The target is an ArsR family transcriptional regulator from the Erythrobacter/Porphyrobacter group, or possibly one domain of it.

Target sequence: MSLAAAAAAQLLTIQRLEVLQLLADQPSGSANDAALCEALNAMSHVVSRDRMRELLFWLQAQGALHVLDLRMSSGMIVATLTERGHDIARGRSRIAGVAAIDGREA

Starting minibinder, of 79 residues: SKKSIALGQGPLKSEKKAKKFARLLKKRLKLDIELYEQTFPGYKKTYPNVAITNLDEKSFEKVLKKFSKIIQKIYKEVQ

Here is the predicted structure of the unmutated complex.
């Protein structure tokens, strides 16, 4: 694995954590992919809508959130944290592939 | 515990349309619906949002698995 590939993999784990934290900061634990992209772009590295959707589907596969697919009408998907997702966002739990909050290994 | 789903107002583009969307969701699906302003860290702009609230686990799964098409139809009617 090249240094560039290792850096990209680490960035992905950070982006996954940031998404969970953004959702956890919402009273509902929920937001659509367009809003999440806008928030990430304002805070950190630019993420395309396609990239955001990949992050969200991956996190759903891990049980950290659920996706409601509204793409045929509004062109959006909606992510909602599970209790596991809330725990990860707040550092009460960890999963491989998501960055640790205080620098601890994922 | 109670769950919520924030549908957003995205392409609705106005508060009036968001209110109509919320009203139709409440009436047709018998769901608890709230309008609120969504905000994000480090960003001054708030976003009007339509959320389904007070969902128990079974109702939450029903919305995810069965209500997507109906929600999309109502969304198109409000456009």
């Amino acid at each position: 694995m090249s240094l560039a590939a290792a850096a990209a993999a680490q960035l992905l784990t950070i982006q996954r954590l940031e998404v969970l934290q953004l959702l956890a900061d919402q009273p509902s634990g929920s937001a659509n992919d367009a809003a999440l992209c806008e928030a990430l772009n304002a805070m950190s590295h630019v993420v395309s809508r396609d990239r955001m959707r990949e992050l969200l589907f991956w996190l759903q596969a891990q049980g950290a959130l659920h996706v409601l697919d509204l793409r045929m009408s509004s062109g959006m998907i909606v992510a909602t944290l599970t209790e596991r997702g809330h725990d990860i966002a707040r550092g009460r739990s960890r999963i491989a592939g998501v960055a640790a909050i205080d620098g601890r290994e994922a | 515990s109670k769950k919520s789903i924030a549908l957003g107002q995205g392409p609705l583009k106005s508060e009036k349309k968001a209110k109509k969307f919320a009203r139709l969701l409440k009436k047709r699906l018998k769901l608890d619906i709230e309008l609120y302003e969504q905000t994000f860290p480090g960003y001054k702009k708030t976003y009007p949002n339509v959320a389904i609230t007070n969902l128990d686990e079974k109702s939450f799964e029903k919305v995810l698995k069965k209500f997507s098409k109906i929600i999309q139809k109502i969304y198109k009617e409000v456009q």

The site on the target comprises a helical surface bearing Leu22, Ala35, Glu38 and Ala39, strands carrying Ser30, His66, Leu68 and Val78, and loops around Gln26 and from Leu70 to Met76. All structures and effects on binding described here are computed, not measured.

## Round 1: F60L + I71L

The modelled effect of F60L + I71L is a probable loss in affinity. In the starting binder's second helix, Phe60 rests against target His66 and Thr80, and Ile71 against target Leu70. The variant cannot be placed reliably and is discarded. Both positions stay hydrophobic, which suggests that size or shape matters at one or both.

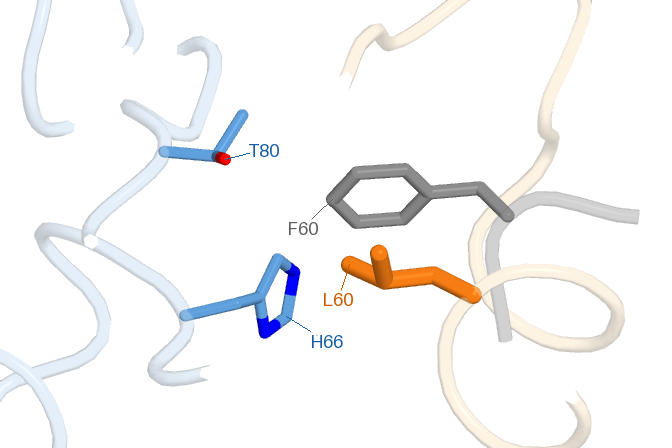
F60L is shown with the old side chain in gray, the new one in orange, and target His66 and Thr80 in blue. Dashes in these pictures mark polar contacts in a single prediction; the text goes by what most predictions agree on, which may be fewer bonds.

## Round 2: L7E + P41E

With L7E + P41E, predicted binding suffers greatly. Leu7, in the binder's first strand, grazes target Leu68, Leu70, Met76 and Val78, while its loop residue Pro41 meets target Leu22. No convincing complex emerges, perhaps because carboxylates are costly to bury beside such nonpolar groups.

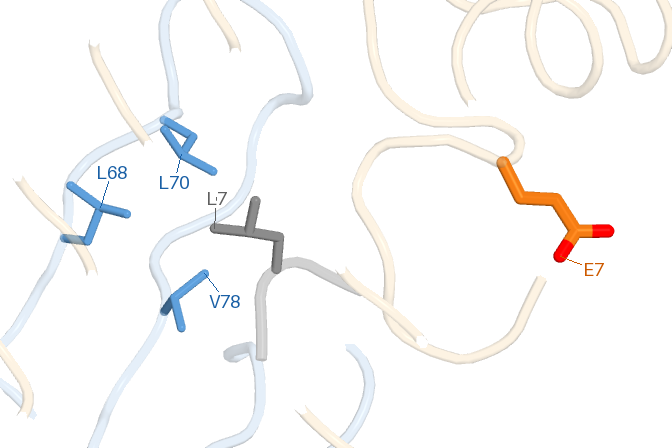
L7E is overlaid on the earlier pose, with target Leu68, Leu70 and Val78.

## Round 3: A6L + L7T

The interface after A6L + L7T is predicted to be far less stable. Binder Ala6 lies against target Ser30 and hydrogen-bonds to it through the backbone. Leucine could crowd this close approach, and threonine offers less nonpolar surface than Leu7, although the variant's position is too uncertain to confirm either idea.

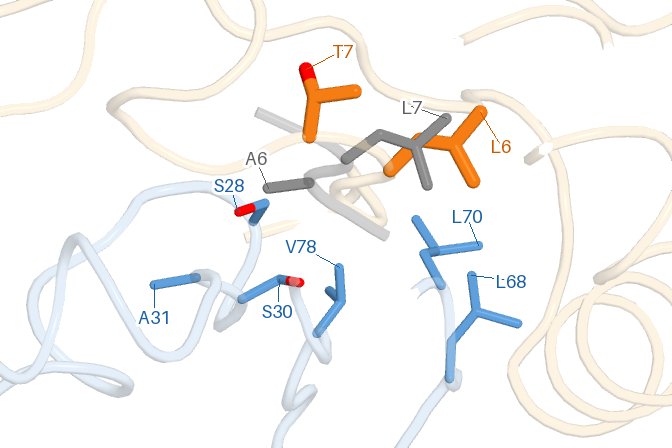
A6L + L7T is overlaid on the earlier pose, with target Ser30, Leu68, Leu70 and Val78.

## Round 4: P41K + Q72D

Introducing P41K + Q72D greatly raises predicted affinity, and this variant becomes the best design so far. In the binder's second helix, Gln72 hydrogen-bonds to the backbone of target Met72 and Ser73. Its replacement, aspartate, stays against target Leu70 and Ser73 but bonds to Ser73 and Ser74, including the latter's backbone. A short carboxylate plausibly suits this loop's hydroxyl and amide donors.

Binder Lys41 gives up the proline's contact with target Leu22. Elsewhere, binder Ile5 gains contact with target Val78, and binder Leu7 a backbone hydrogen bond to target Asn32, while binder Pro11 and Ser68 lose their respective links to target Met76 and Asp69. Neither mutation can be credited alone.

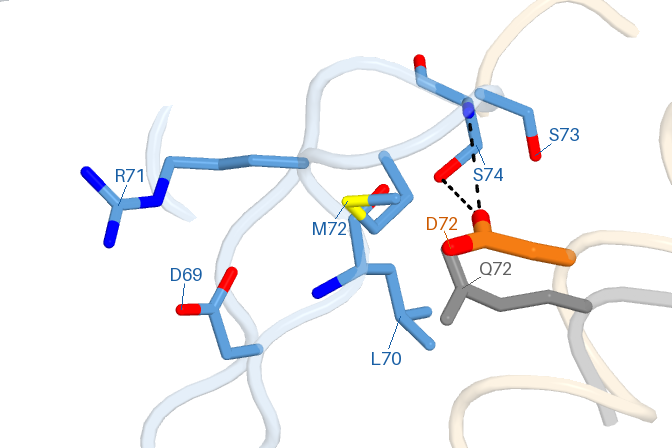
Q72D is shown with target residues Asp69 to Ser74.

## Round 5: S4H + F40V + E61A + Y75F

The prediction for S4H + F40V + E61A + Y75F is a large loss in affinity. Binder Phe40 reaches from a loop to target Leu22, Gln26, Ala35, Leu36 and Ala39, a mostly nonpolar patch that valine probably cannot cover. Binder Ser4 and Tyr75 also touch the target, however, and no dependable structure separates their effects.

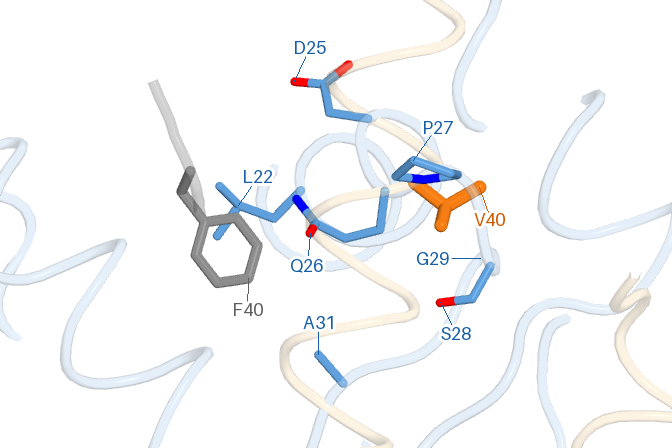
F40V is overlaid on the earlier pose, with target Leu22, Gln26 and Ala31.

## Round 6: Q38I + D72K

Under Q38I + D72K, modelled binding suffers severely. Gln38, in the binder's second strand, hydrogen-bonds to the backbone of target Ser30, which an isoleucine side chain cannot do. Lysine likewise cannot replace binder Asp72 as an acceptor. Both losses are plausible, though the new contacts are unresolved.

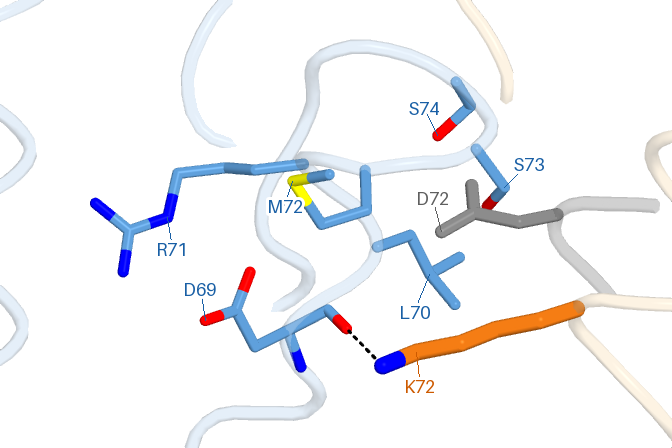
D72K is shown with target Leu70, Ser73 and Ser74.

## Round 7: I5L + A6I + P48Y + D72Q

After I5L + A6I + P48Y + D72Q, the interface is expected to be much less stable. The first two mutations reshape the binder strand facing target Val78 and Ser30, while D72Q removes the carboxylate beside the target serines. Binder Pro48 has no lasting contact. The variant lacks a reliable placement, so the cause remains open.

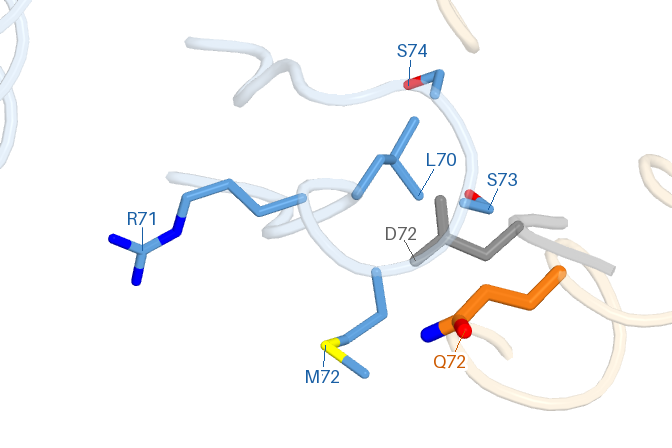
D72Q is shown with target residues Leu70 to Ser74.

## Round 8: A6Q + Q38R + D72F + Y75L

Introducing A6Q + Q38R + D72F + Y75L sharply lowers computed affinity. Phenylalanine cannot reproduce the side-chain hydrogen bonds of binder Asp72, and leucine lacks the ring that binder Tyr75 lays against target Ser74 and Met76. The other mutations may crowd target Ser30, but the complex is poorly defined.

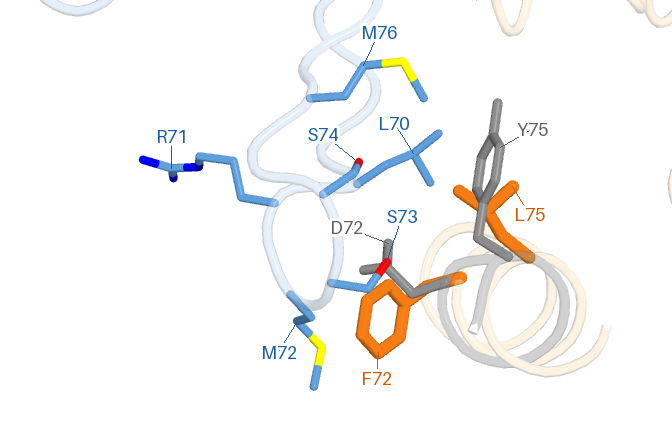
D72F + Y75L is shown with target Leu70, Ser73, Ser74 and Met76.

## Round 9: I5M + A6L

For I5M + A6L, the calculation points to a large loss in affinity. Binder Ile5 and Ala6 meet target Val78 and Ser30, and their replacements yield no trustworthy arrangement. Every enlargement of Ala6 has accompanied a steep decline, suggesting limited room, though none is tested alone.

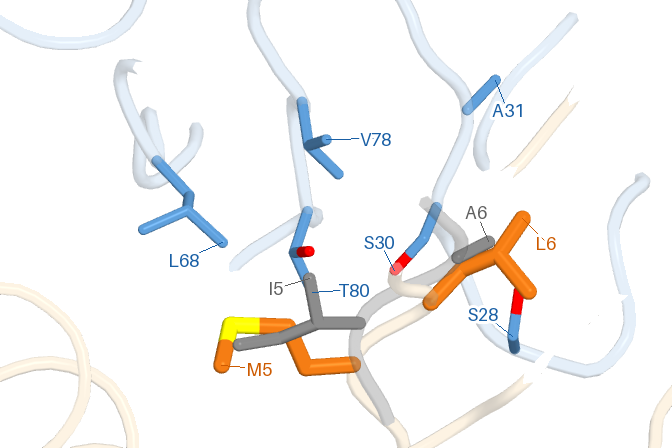
I5M + A6L is shown with target Ser30, Leu68 and Val78.

## Round 10: S4A + Y43W + S68T + D72G

In the case of S4A + Y43W + S68T + D72G, predicted binding weakens greatly. Binder Tyr43, in a loop, lies on target Glu38 and Ala39 and hydrogen-bonds to the glutamate. Tryptophan may fit differently there, while glycine removes the Asp72 side chain and could loosen the binder's helix. How the variant would sit is unclear.

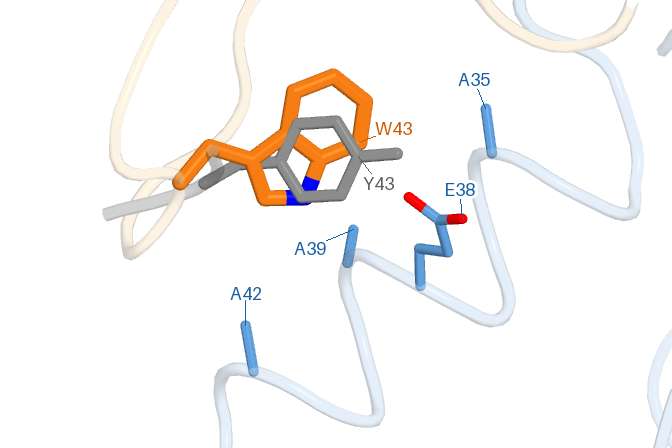
Y43W is shown with target Ala35, Glu38, Ala39 and Ala42.

## Round 11: I5D + G8R + G10A + K76E

The modelled interface after I5D + G8R + G10A + K76E is far less stable. Aspartate puts a charge where binder Ile5 meets target Val78, and K76E reverses one beside target Ser73. Both binder glycines skim target Asn32, where side chains might clash, but no credible placement is available to check this.

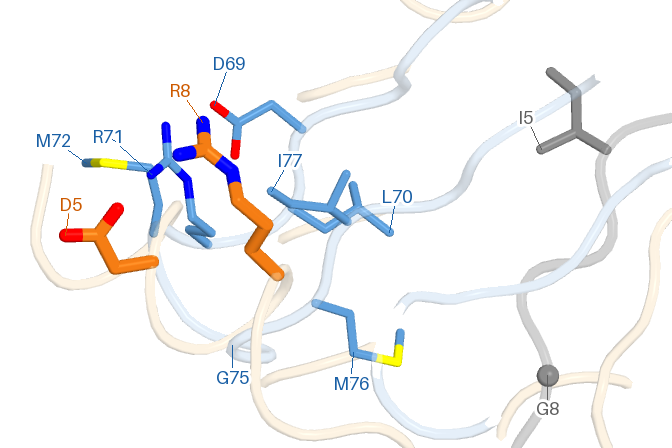
I5D + G8R is overlaid on the earlier pose, with target Leu70, Met72, Met76 and Ile77.

## Round 12: D72P + Y75W

Introducing D72P + Y75W greatly reduces predicted affinity. Binder Pro72 still touches target Leu70 and Ser73 but makes none of the aspartate's hydrogen bonds, and binder Trp75 keeps target Ser74 while losing Met76. These losses, perhaps with helix strain from proline, could explain the decline.

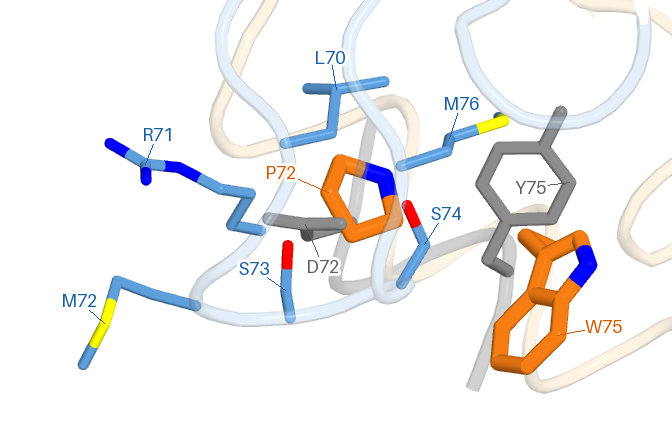
D72P + Y75W is shown with target Leu70, Ser73, Ser74 and Met76.

## Round 13: Q38I + F40Y + L64V + D72K

The expected result of Q38I + F40Y + L64V + D72K is a large loss in affinity. To the pair from round 6, it adds a hydroxyl at the nonpolar patch around target Leu22 and a shorter side chain facing target His66 and Leu68. The complex is again undefined, and the repeated pair may be sufficient cause.

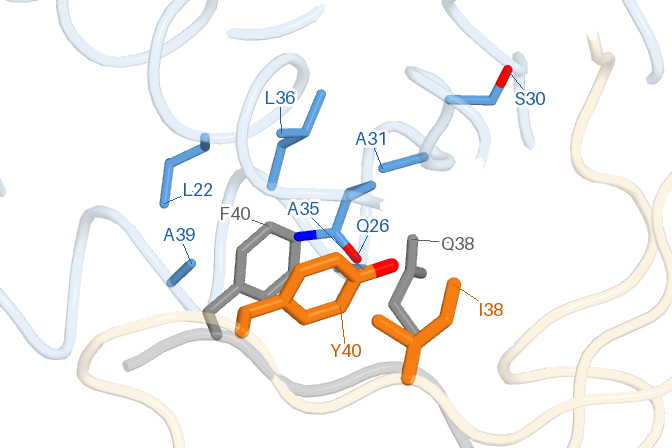
Q38I + F40Y is shown with target Leu22, Gln26, Ser30 and Ala35.

## Round 14: T39K + Y43D + A51S + K73E

With T39K + Y43D + A51S + K73E, predicted binding improves, and all four mutations join the best design so far. Binder Lys39 keeps the threonine's backbone hydrogen bond to target Gln26. Binder Asp43 trades the tyrosine's contacts with target Glu38 and Ala39 for contact with Ala42, while binder Ser51 and Glu73, like their predecessors, make no persistent contact.

Binder Pro11 now touches target Ser74, to which binder Asp72 no longer hydrogen-bonds. These shifts do not readily explain the gain.

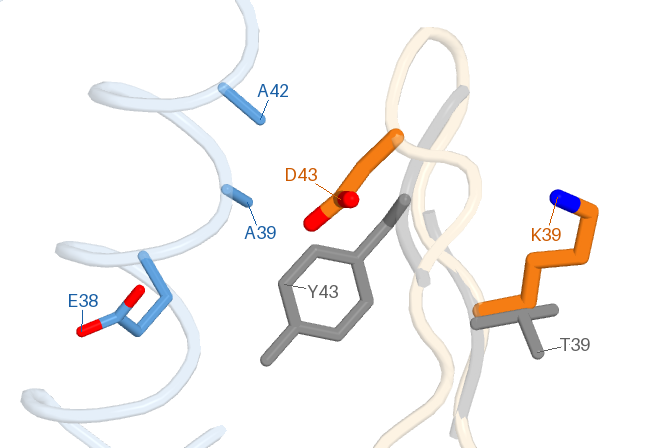
T39K + Y43D is shown with target Glu38, Ala39 and Ala42.

## Round 15: I5V + Q38G + Y47L + L64A

The interface after I5V + Q38G + Y47L + L64A is computed to be much less stable. Binder Val5 still reaches target Val78, but binder Gly38 loses target Gln26 and Ser30, binder Leu47 loses target Glu38, and binder Ala64 leaves target His66 and only brushes Leu68. Backbone hydrogen bonds to target Asn32 and Gln26 also disappear. New contacts with target Glu83 and Ala31 apparently cannot compensate.

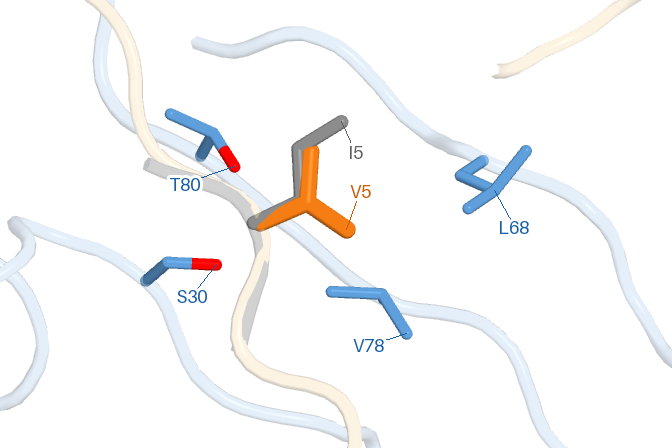
I5V is shown with target Ser30, Leu68, Val78 and Thr80.

## Round 16: S4Y + D43M + K45N + Y75T

Introducing S4Y + D43M + K45N + Y75T steeply lowers expected affinity. Tyrosine may be too bulky where binder Ser4 meets target Ser28, and threonine too short to span target Ser74 and Met76. Without a secure placement, neither can be distinguished from the other two loop mutations.

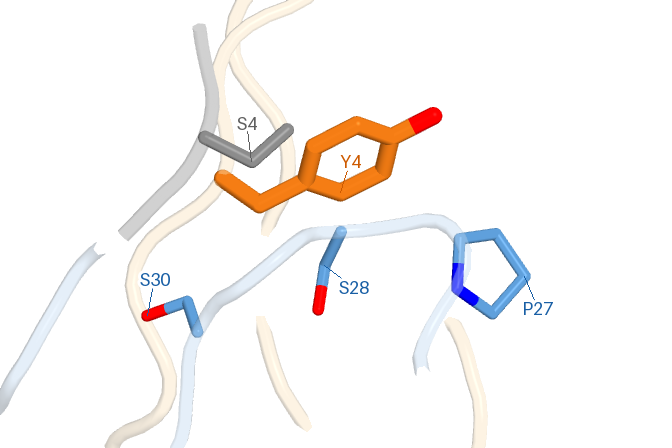
S4Y is shown with target Pro27, Ser28 and Ser30.

## Round 17: Q38H + D43Y + L64V + I71V

The prediction for Q38H + D43Y + L64V + I71V is a pronounced loss in affinity. Histidine may miss the hydrogen bonds that binder Gln38 makes to target Gln26 and Ser30, and the valines offer less surface to target His66, Leu68 and Leu70. D43Y also undoes part of round 14. The new contacts cannot be assigned with confidence.

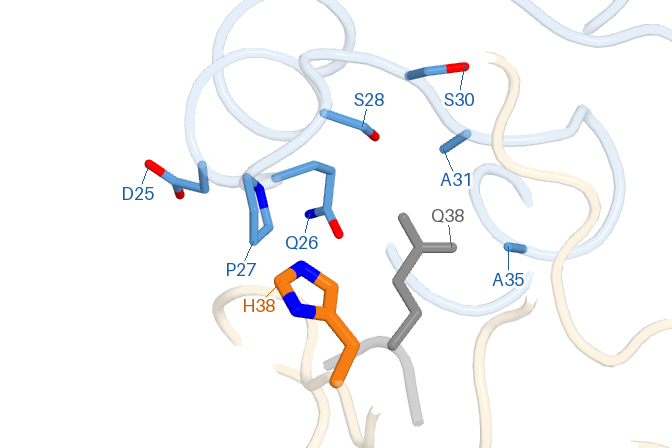
Q38H is shown with target Gln26, Ser30 and Ala31.

## The final design and the target's preferences

The best design overall comes from round 14. It carries T39K + P41K + Y43D + A51S + Q72D + K73E, has a confidently modelled interface, and is predicted to bind far better than the starting design.

Final sequence: SKKSIALGQGPLKSEKKAKKFARLLKKRLKLDIELYEQKFKGDKKTYPNVSITNLDEKSFEKVLKKFSKIIDEIYKEVQ

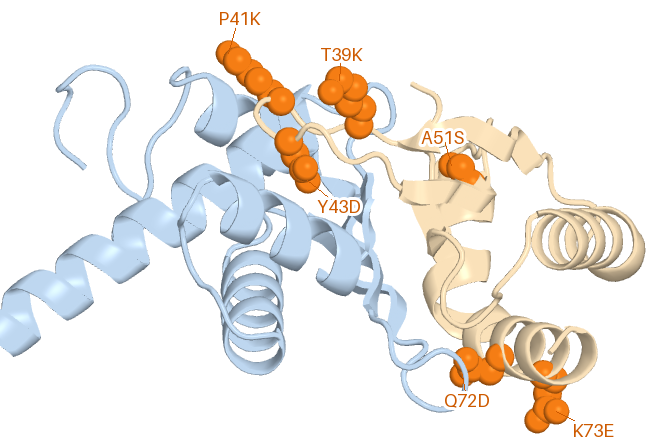
The final complex is shown with the target in pale blue, the binder in pale orange, and side chains that differ from the start as orange spheres.

Because mutations always come in groups, the preferences at single positions are inferences. In the binder's first strand, the predictions favor hydrophobic Ile5 against target Val78, followed by small Ala6 and nonpolar Leu7, whose backbones bond to target Ser30 and Asn32. They also favor the amide of binder Gln38 for target Gln26 and Ser30, and the ring of binder Phe40 on the patch around target Leu22, Ala35 and Ala39. Nearby binder positions 39, 41 and 43 can accommodate charge, as lysine, lysine and aspartate.

Along the binder's second helix, the predictions favor the large hydrophobic Phe60, Leu64 and Ile71 over target His66, Leu68 and Leu70, with binder Asp72 as a short acceptor and binder Tyr75 as an aromatic partner for the target's serine-bearing loop. They disfavor designs that add bulk at binder position 6, put charge into the first strand, trim the hydrophobic anchors, or replace Gln38 or Asp72.